Side-chain changes in a minibinder against a plant leucine-rich repeat protein

An isoleucine in a loop of the target makes a greasy landmark among polar neighbours, and the starting binder meets it with both a helix and a strand. The target is a leucine-rich repeat-containing N-terminal plant-type domain-containing protein from Petrosaviidae, possibly just one domain of it. All structures and binding effects here are computed, and none is measured.

Target: MESGGQCFLLQTILWLVLSGRCYSSHLDVQCLMTLQRSLIDPDNNLKYSWNFENTTEGVICNFNGVECWHPDENKVLSLRLSNMNLQGKFPAGLENCYSLTVLDLSNNKFTGPIPDDISKRIPSAASLNLSYNGFSGNIPSNLSNCSYLNTLDLQHNQLTGTIPWQISTLKSIDNF

Starting binder: MSKLEKIIKKANELKEENPDIRSSPLLEGERIDDDPDNYGPYIGLFDEKSKIYYDIYVDKDGNVVVKEKPE

A model of the two together, with the target as the first chain:
């Protein structure tokens, strides 16, 4: 046990590291599962690609519209779901893609408000494209809390009200 | 006043003056399409009545520009 204790401890540390990676990859898979369930996909642009039966690390990186930081890791970088006739409200589950940097939902049929807690939904986003949809209501001032944001495209929607002054605090946009 | 503050202020003034203008902002921290030498944020507004699209940005001289675009 004494010499085996050092070997056992190192093996336990390895298991903890691997388990930590499994927990992280589980979250990104949950992000995509919840997102797909929260929207309507009449043309089946996601249905046959987003198959969650294969749990091999990195399989989600081959899903239609999904790009990962590394092709063999379940860590989503970009969701590019443009021009897929997607419907429903702003998709759910995105907070579980905690490293999501690019979200493009443009040219779809989404409706309803942009969430008032958008920065909790996409905390790491640098690029948000919601253009050419039916999003309605006011532009949420909470967008200013998406502190990494350098590109924001909300054009061609049904948004109303004033543009919140808080958006001017987005330094990554203003410093160009 | 920052560039983004200037263009948001101008956009809201236009919307107050003309209630048919909707909020359809395009905020990019990169190049403005019609002026390759003017990098920076801009806001697009759409007038539902006239069908005119407006771009609002700050030019190289620090002036707020409102430019019509067909869409």
């Amino acid at each position: 046990m004494e010499s085996g204790g050092q070997c056992f401890l190192l093996q336990t540390i390895l298991w903890l590291v691997l388990s930590g990676r499994c927990y992280s990859s589980h979250l990104d898979v949950q992000c995509l599962m919840t997102l797909q369930r929260s929207l309507i996909d009449p043309d089946n642009n996601l249905k046959y690609s987003w198959n969650f039966e294969n749990t091999t690390e990195g399989v989600i990186c081959n899903f239609n519209g999904v790009e990962c930081w590394h092709p063999d890791e379940n860590k989503v970088l970009s969701l590019r779901l443009s021009n897929m006739n997607l419907q429903g409200k702003f998709p759910a589950g995105l907070e579980n893609c905690y490293s999501l940097t690019v979200l493009d939902l443009s040219n779809n049929k989404f409706t309803g408000p942009i969430p008032d807690d958008i920065s909790k939904r996409i905390p790491s986003a640098a690029s948000l494209n919601l253009s050419y949809n039916g999003f309605s209501g006011n532009i949420p001032s909470n967008l200013s809390n998406c502190s990494y944001l350098n590109t924001l495209d909300l054009q061609h929607n049904q948004l109303t009200g004033t543009i919140p002054w808080q958006i001017s605090t987005l330094k990554s946009i203003d410093n160009f | 006043m920052s560039k983004l503050e200037k263009i948001i202020k101008k956009a809201n003034e236009l919307k107050e003056e003309n209630p048919d203008i909707r909020s359809s902002p395009l905020l990019e921290g990169e190049r403005i399409d019609d002026d390759p030498d003017n990098y920076g944020p801009y806001i697009g507004l759409f007038d539902e009545k006239s069908k005119i699209y407006y771009d609002i940005y700050v030019d190289k001289d620090g002036n707020v520009v409102v430019k019509e675009k067909p869409e």

The binder has 71 residues, and all target residues mentioned are numbered above 100. The binder's first helix lies against that isoleucine, I163, and against S168, I173 and D174, while P25, L27 and G29 pair with the target backbone between N150 and Q155. Each variant is compared with its parent, the best design so far.

The S24→L variant is predicted to bind more weakly than the parent. The serine sits in a binder loop against Q155, and with leucine the complex has no reliable pose, perhaps because the larger side chain lacks room.

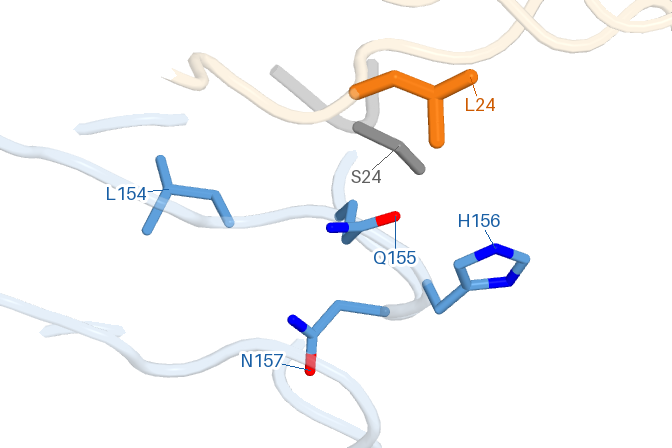
S24→L beside target L154, Q155, H156 and N157, with the old side chain gray, the new one orange and target residues blue. Each close-up shows one of several predicted models, with close polar atoms joined by dashes; the text follows the consensus of the predictions, so the two can differ.

Put simply, K15→N leaves the modelled binder sticking about as before. This helix position gives up a hydrogen bond to the G161 backbone. Other contacts come and go, including a new bond from R22 to the N157 backbone, so the differences may cancel. The parent stays, as it does after any tie.

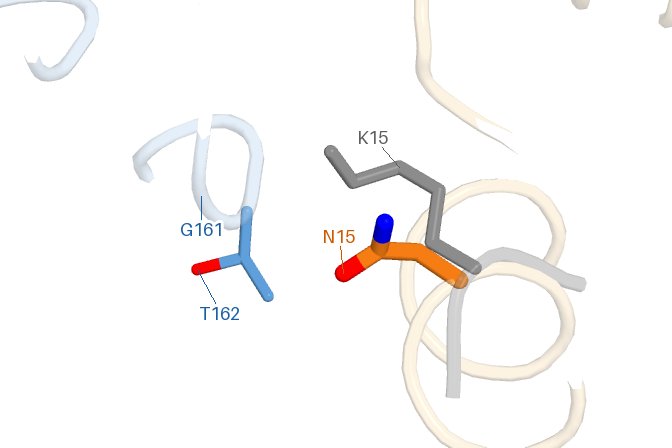
K15→N near target G161 and T162.

With L4→F, binding is expected to decrease. The leucine, early in the helix, nestles against S168, I173 and D174, whereas the phenylalanine variant cannot be placed with confidence. A rigid ring probably fits this spot less well.

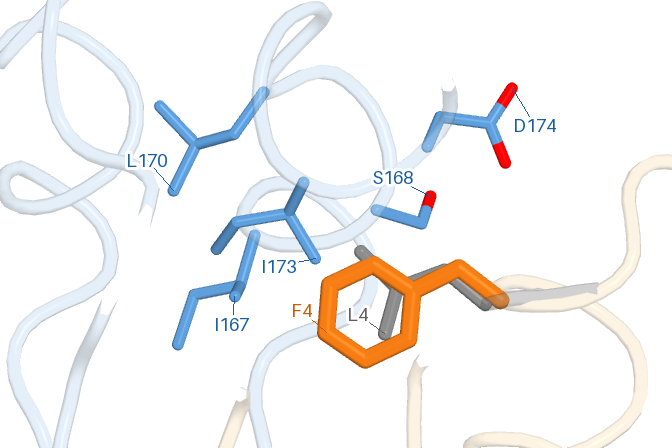
L4→F among target I167, S168, L170, I173 and D174.

Next is R22→Y, and predicted affinity is maintained. The loop arginine only grazes Q158 and L159, and tyrosine likewise grazes L159 and T160. Neither seems engaged enough to matter much.

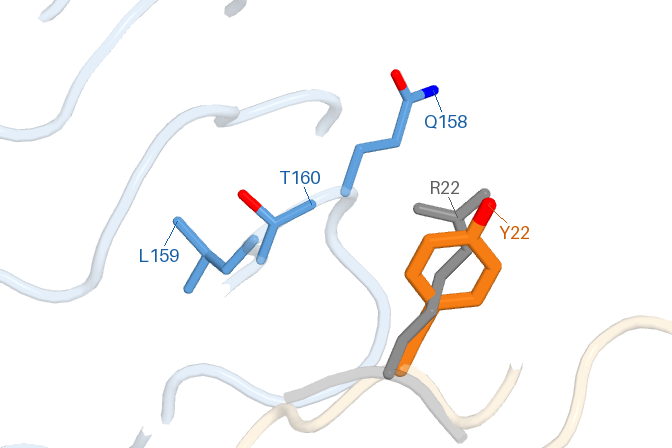
R22→Y near target Q158, L159 and T160.

For L27→G together with Y53→F, the predicted direction of binding is downward. In the parent, strand residue L27 both packs and pairs backbones with L152, while Y53 hydrogen-bonds to Q155. The variant has no dependable pose. Glycine removes packing and may loosen the strand, and phenylalanine lacks the hydroxyl, but their effects cannot be separated here.

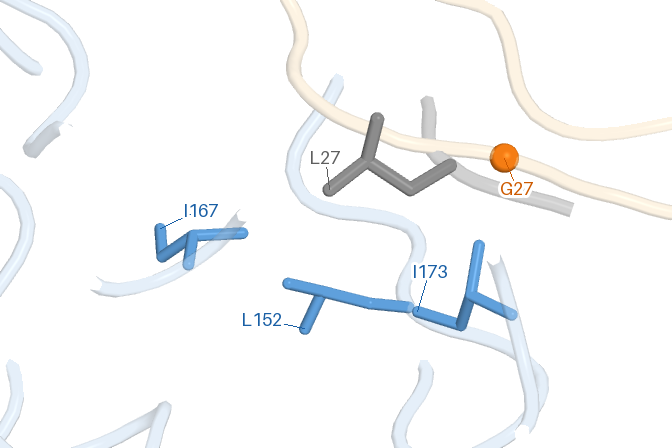
L27→G, with the variant laid onto the parent's pose, near target L152, I167 and I173.

The Y53→L variant is computed to associate about as readily as the parent. This third-strand position loses its bond to Q155 and any steady target contact, while F46 picks up H156. That tolerance hints that glycine is the costlier half of the previous pair.

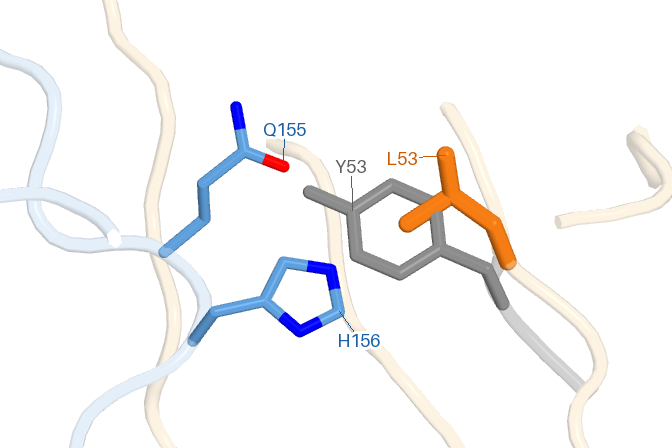
Y53→L near target Q155 and H156.

For the E28→S variant, predicted binding is stronger than the parent's. Both side chains, on the first strand, merely brush N150, T151 and I173, so local contacts do not explain the gain. Elsewhere N12 now packs against I163 and F46 against H156, which may reflect a small shift in seating. S28 is carried forward.

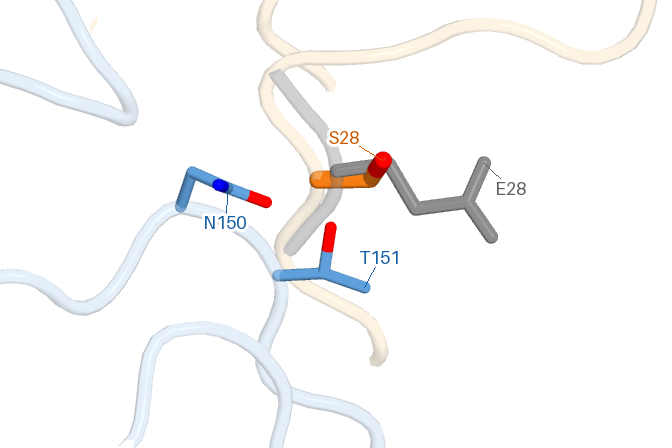
E28→S near target N150 and T151.

On this new parent, S24→L makes the modelled binder stick far less tightly. Serine lies lightly along L154 to N157 and L159. Leucine packs against Q155, but N12 loses its packing with I163, as though the added bulk disturbs the fit further along.

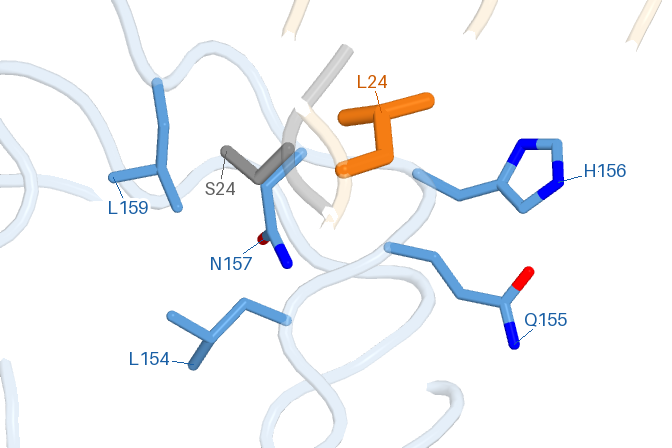
S24→L beside target L154, Q155, H156, N157 and L159.

With S24→T and F46→A together, binding is expected to fall. Threonine gains packing against I139 and L159 and a hydrogen bond to the L154 backbone. Alanine, on the second strand, gives up most of the ring's contact with H156, though E48 now meets that histidine. The lost ring or the branched threonine could be responsible.

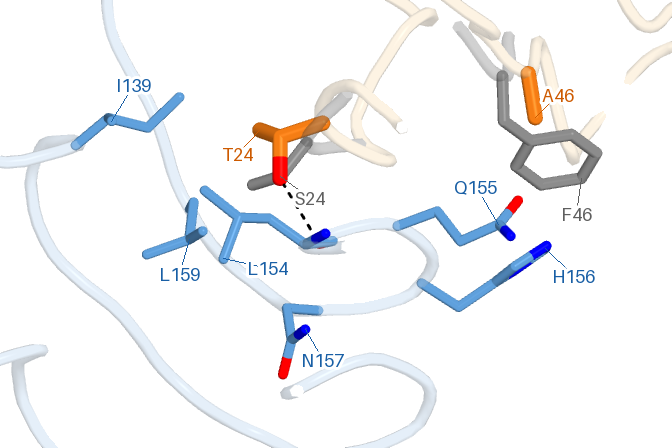
S24→T and F46→A with target I139, L154, Q155, H156, N157 and L159.

Next comes A11→R, and predicted affinity worsens sharply. The helix alanine just reaches I163, and with arginine no trustworthy pose emerges. Putting a charge beside that hydrophobic side chain is a plausible cause.

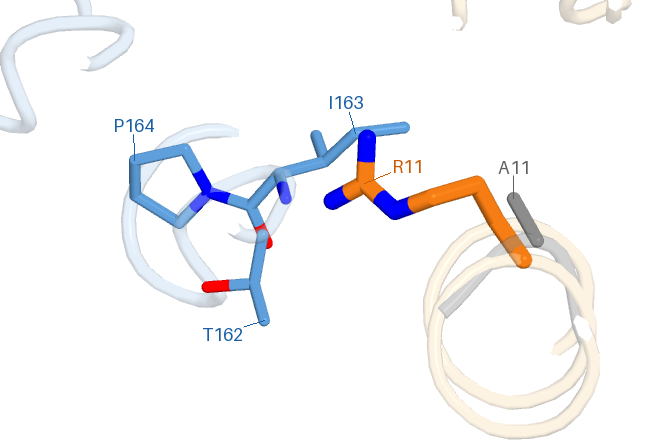
A11→R, with the variant laid onto the parent's pose, near target T162, I163 and P164.

For F46→N, predicted binding moves neither clearly up nor down. Ring packing against H156 gives way to hydrogen bonds with Q155 and H156, apparently an even trade on this polar patch. The parent keeps F46.

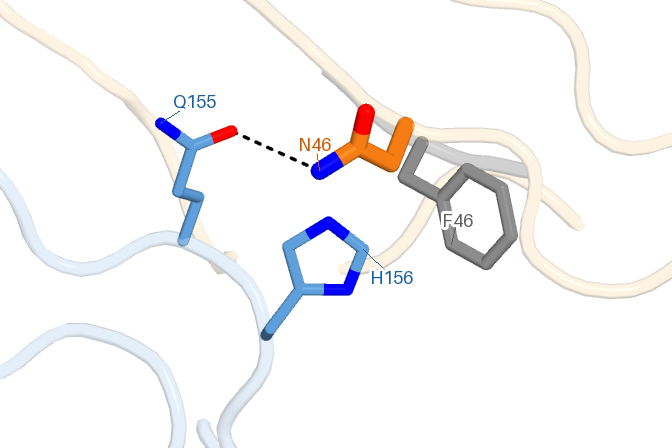
F46→N beside target Q155 and H156.

The variant with G44→R and F46→Y is computed to associate more readily than the parent. On the second strand, arginine skims Q155 where glycine has no steady contact, and tyrosine keeps the packing against H156 while adding a hydroxyl. Replacing glycine may also steady the strand, but neither change can take the credit alone. Both are carried forward.

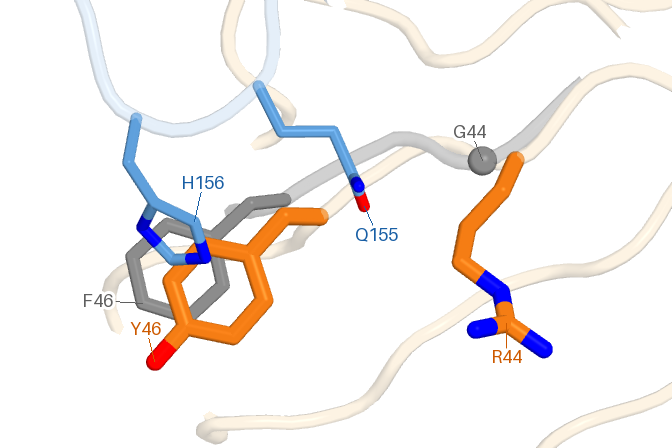
G44→R and F46→Y beside target Q155 and H156.

When S24→L is made in this background, predicted binding is far weaker than the parent's. Serine's contacts with Q155 and N157 are exchanged for leucine's with I139. Next door, P25 loses I139 and its backbone bond to Q155, and L26 loses Q155 too. Leucine seems to displace its own neighbours.

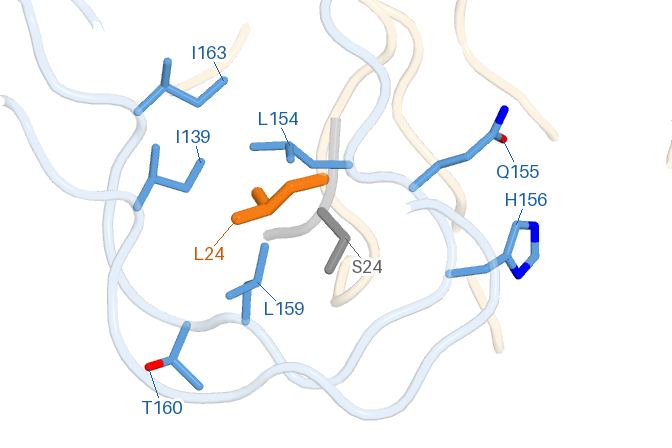
S24→L among target I139, L154, Q155, H156, L159, T160 and I163.

In short, A11→Y makes the modelled binder stick more tightly. Tyrosine packs against I163, which alanine hardly reaches, so arginine's trouble here is probably charge or shape more than size. S24 also settles against L154 and L159 and bonds to the L154 backbone, although S2 and K15 lose their hydrogen bonds to the target. Y11 joins the parent.

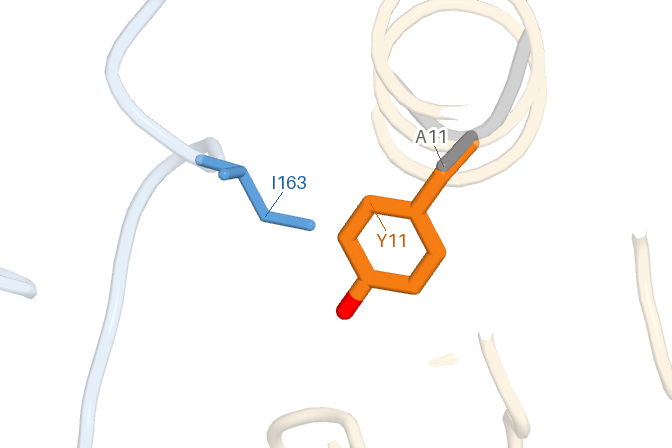
A11→Y beside target I163.

With I43→F, binding is expected to drop steeply. This second-strand isoleucine has only glancing contact with I163 in the parent, yet the variant finds no convincing pose. The ring may crowd the interface or upset the binder's own packing.

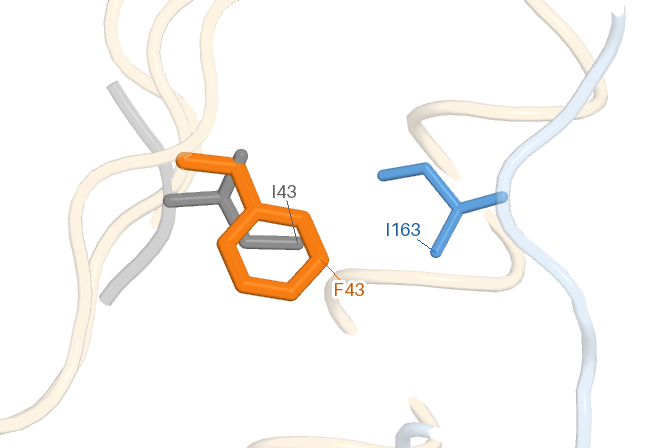
I43→F near target I163.

Then comes E16→D, and predicted affinity holds about level. The helix glutamate rests against T162, while the shorter aspartate makes no lasting contact, suggesting that this touch is worth little. E16 stays.

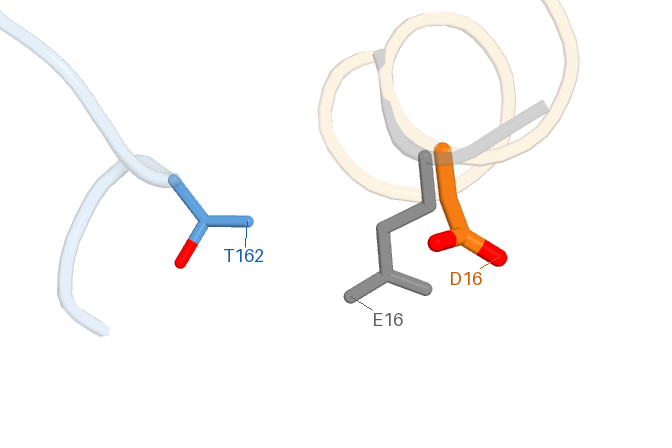
E16→D near target T162.

For R44→A, predicted binding goes down. Both residues only skim Q155, so the contacts offer no explanation. The comparison does show that arginine contributes something alanine cannot, perhaps through electrostatics or interactions within the binder.

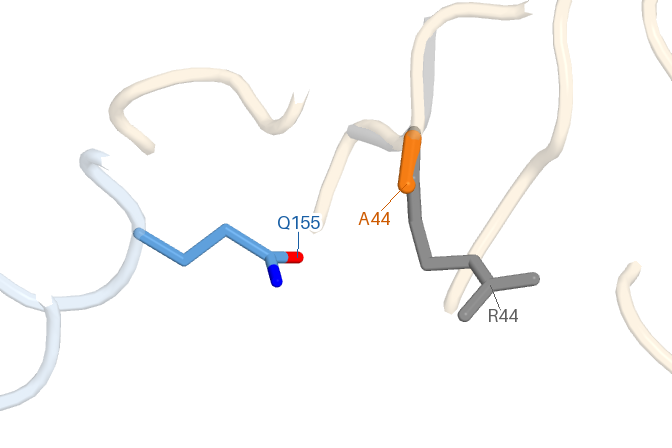
R44→A near target Q155.

The best design overall carries A11→Y, E28→S, G44→R and F46→Y. It is predicted to bind far better than the start, with a confidently modelled interface.

Final binder: MSKLEKIIKKYNELKEENPDIRSSPLLSGERIDDDPDNYGPYIRLYDEKSKIYYDIYVDKDGNVVVKEKPE

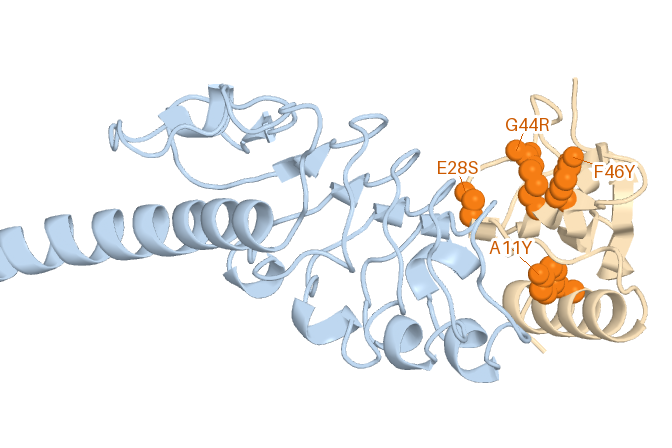
The whole final complex, with the target pale blue, the binder pale orange and the side chains that differ from the start as orange spheres.

The predictions favor a binder that pairs backbones with target N150, L152 and L154 through G29, L27 and P25, and surrounds I163 with I8, Y11, N12, P25 and L27. Position 11 does best with tyrosine among the residues tried, and position 4 prefers leucine to phenylalanine against S168, I173 and D174. Position 24 favors a small serine, and serine also beats glutamate at 28. Near Q155 and H156, the favored combination is arginine at 44 with tyrosine at 46, although asparagine matches phenylalanine at 46 in an earlier parent. Positions 15, 16, 22 and 53 tolerate the single changes tried.

The predictions argue against leucine at 24, phenylalanine at 4 or 43, arginine at 11 and alanine at 44. Less certainly, since they come from paired changes, they also disfavor glycine at 27 and the combination of threonine at 24 with alanine at 46.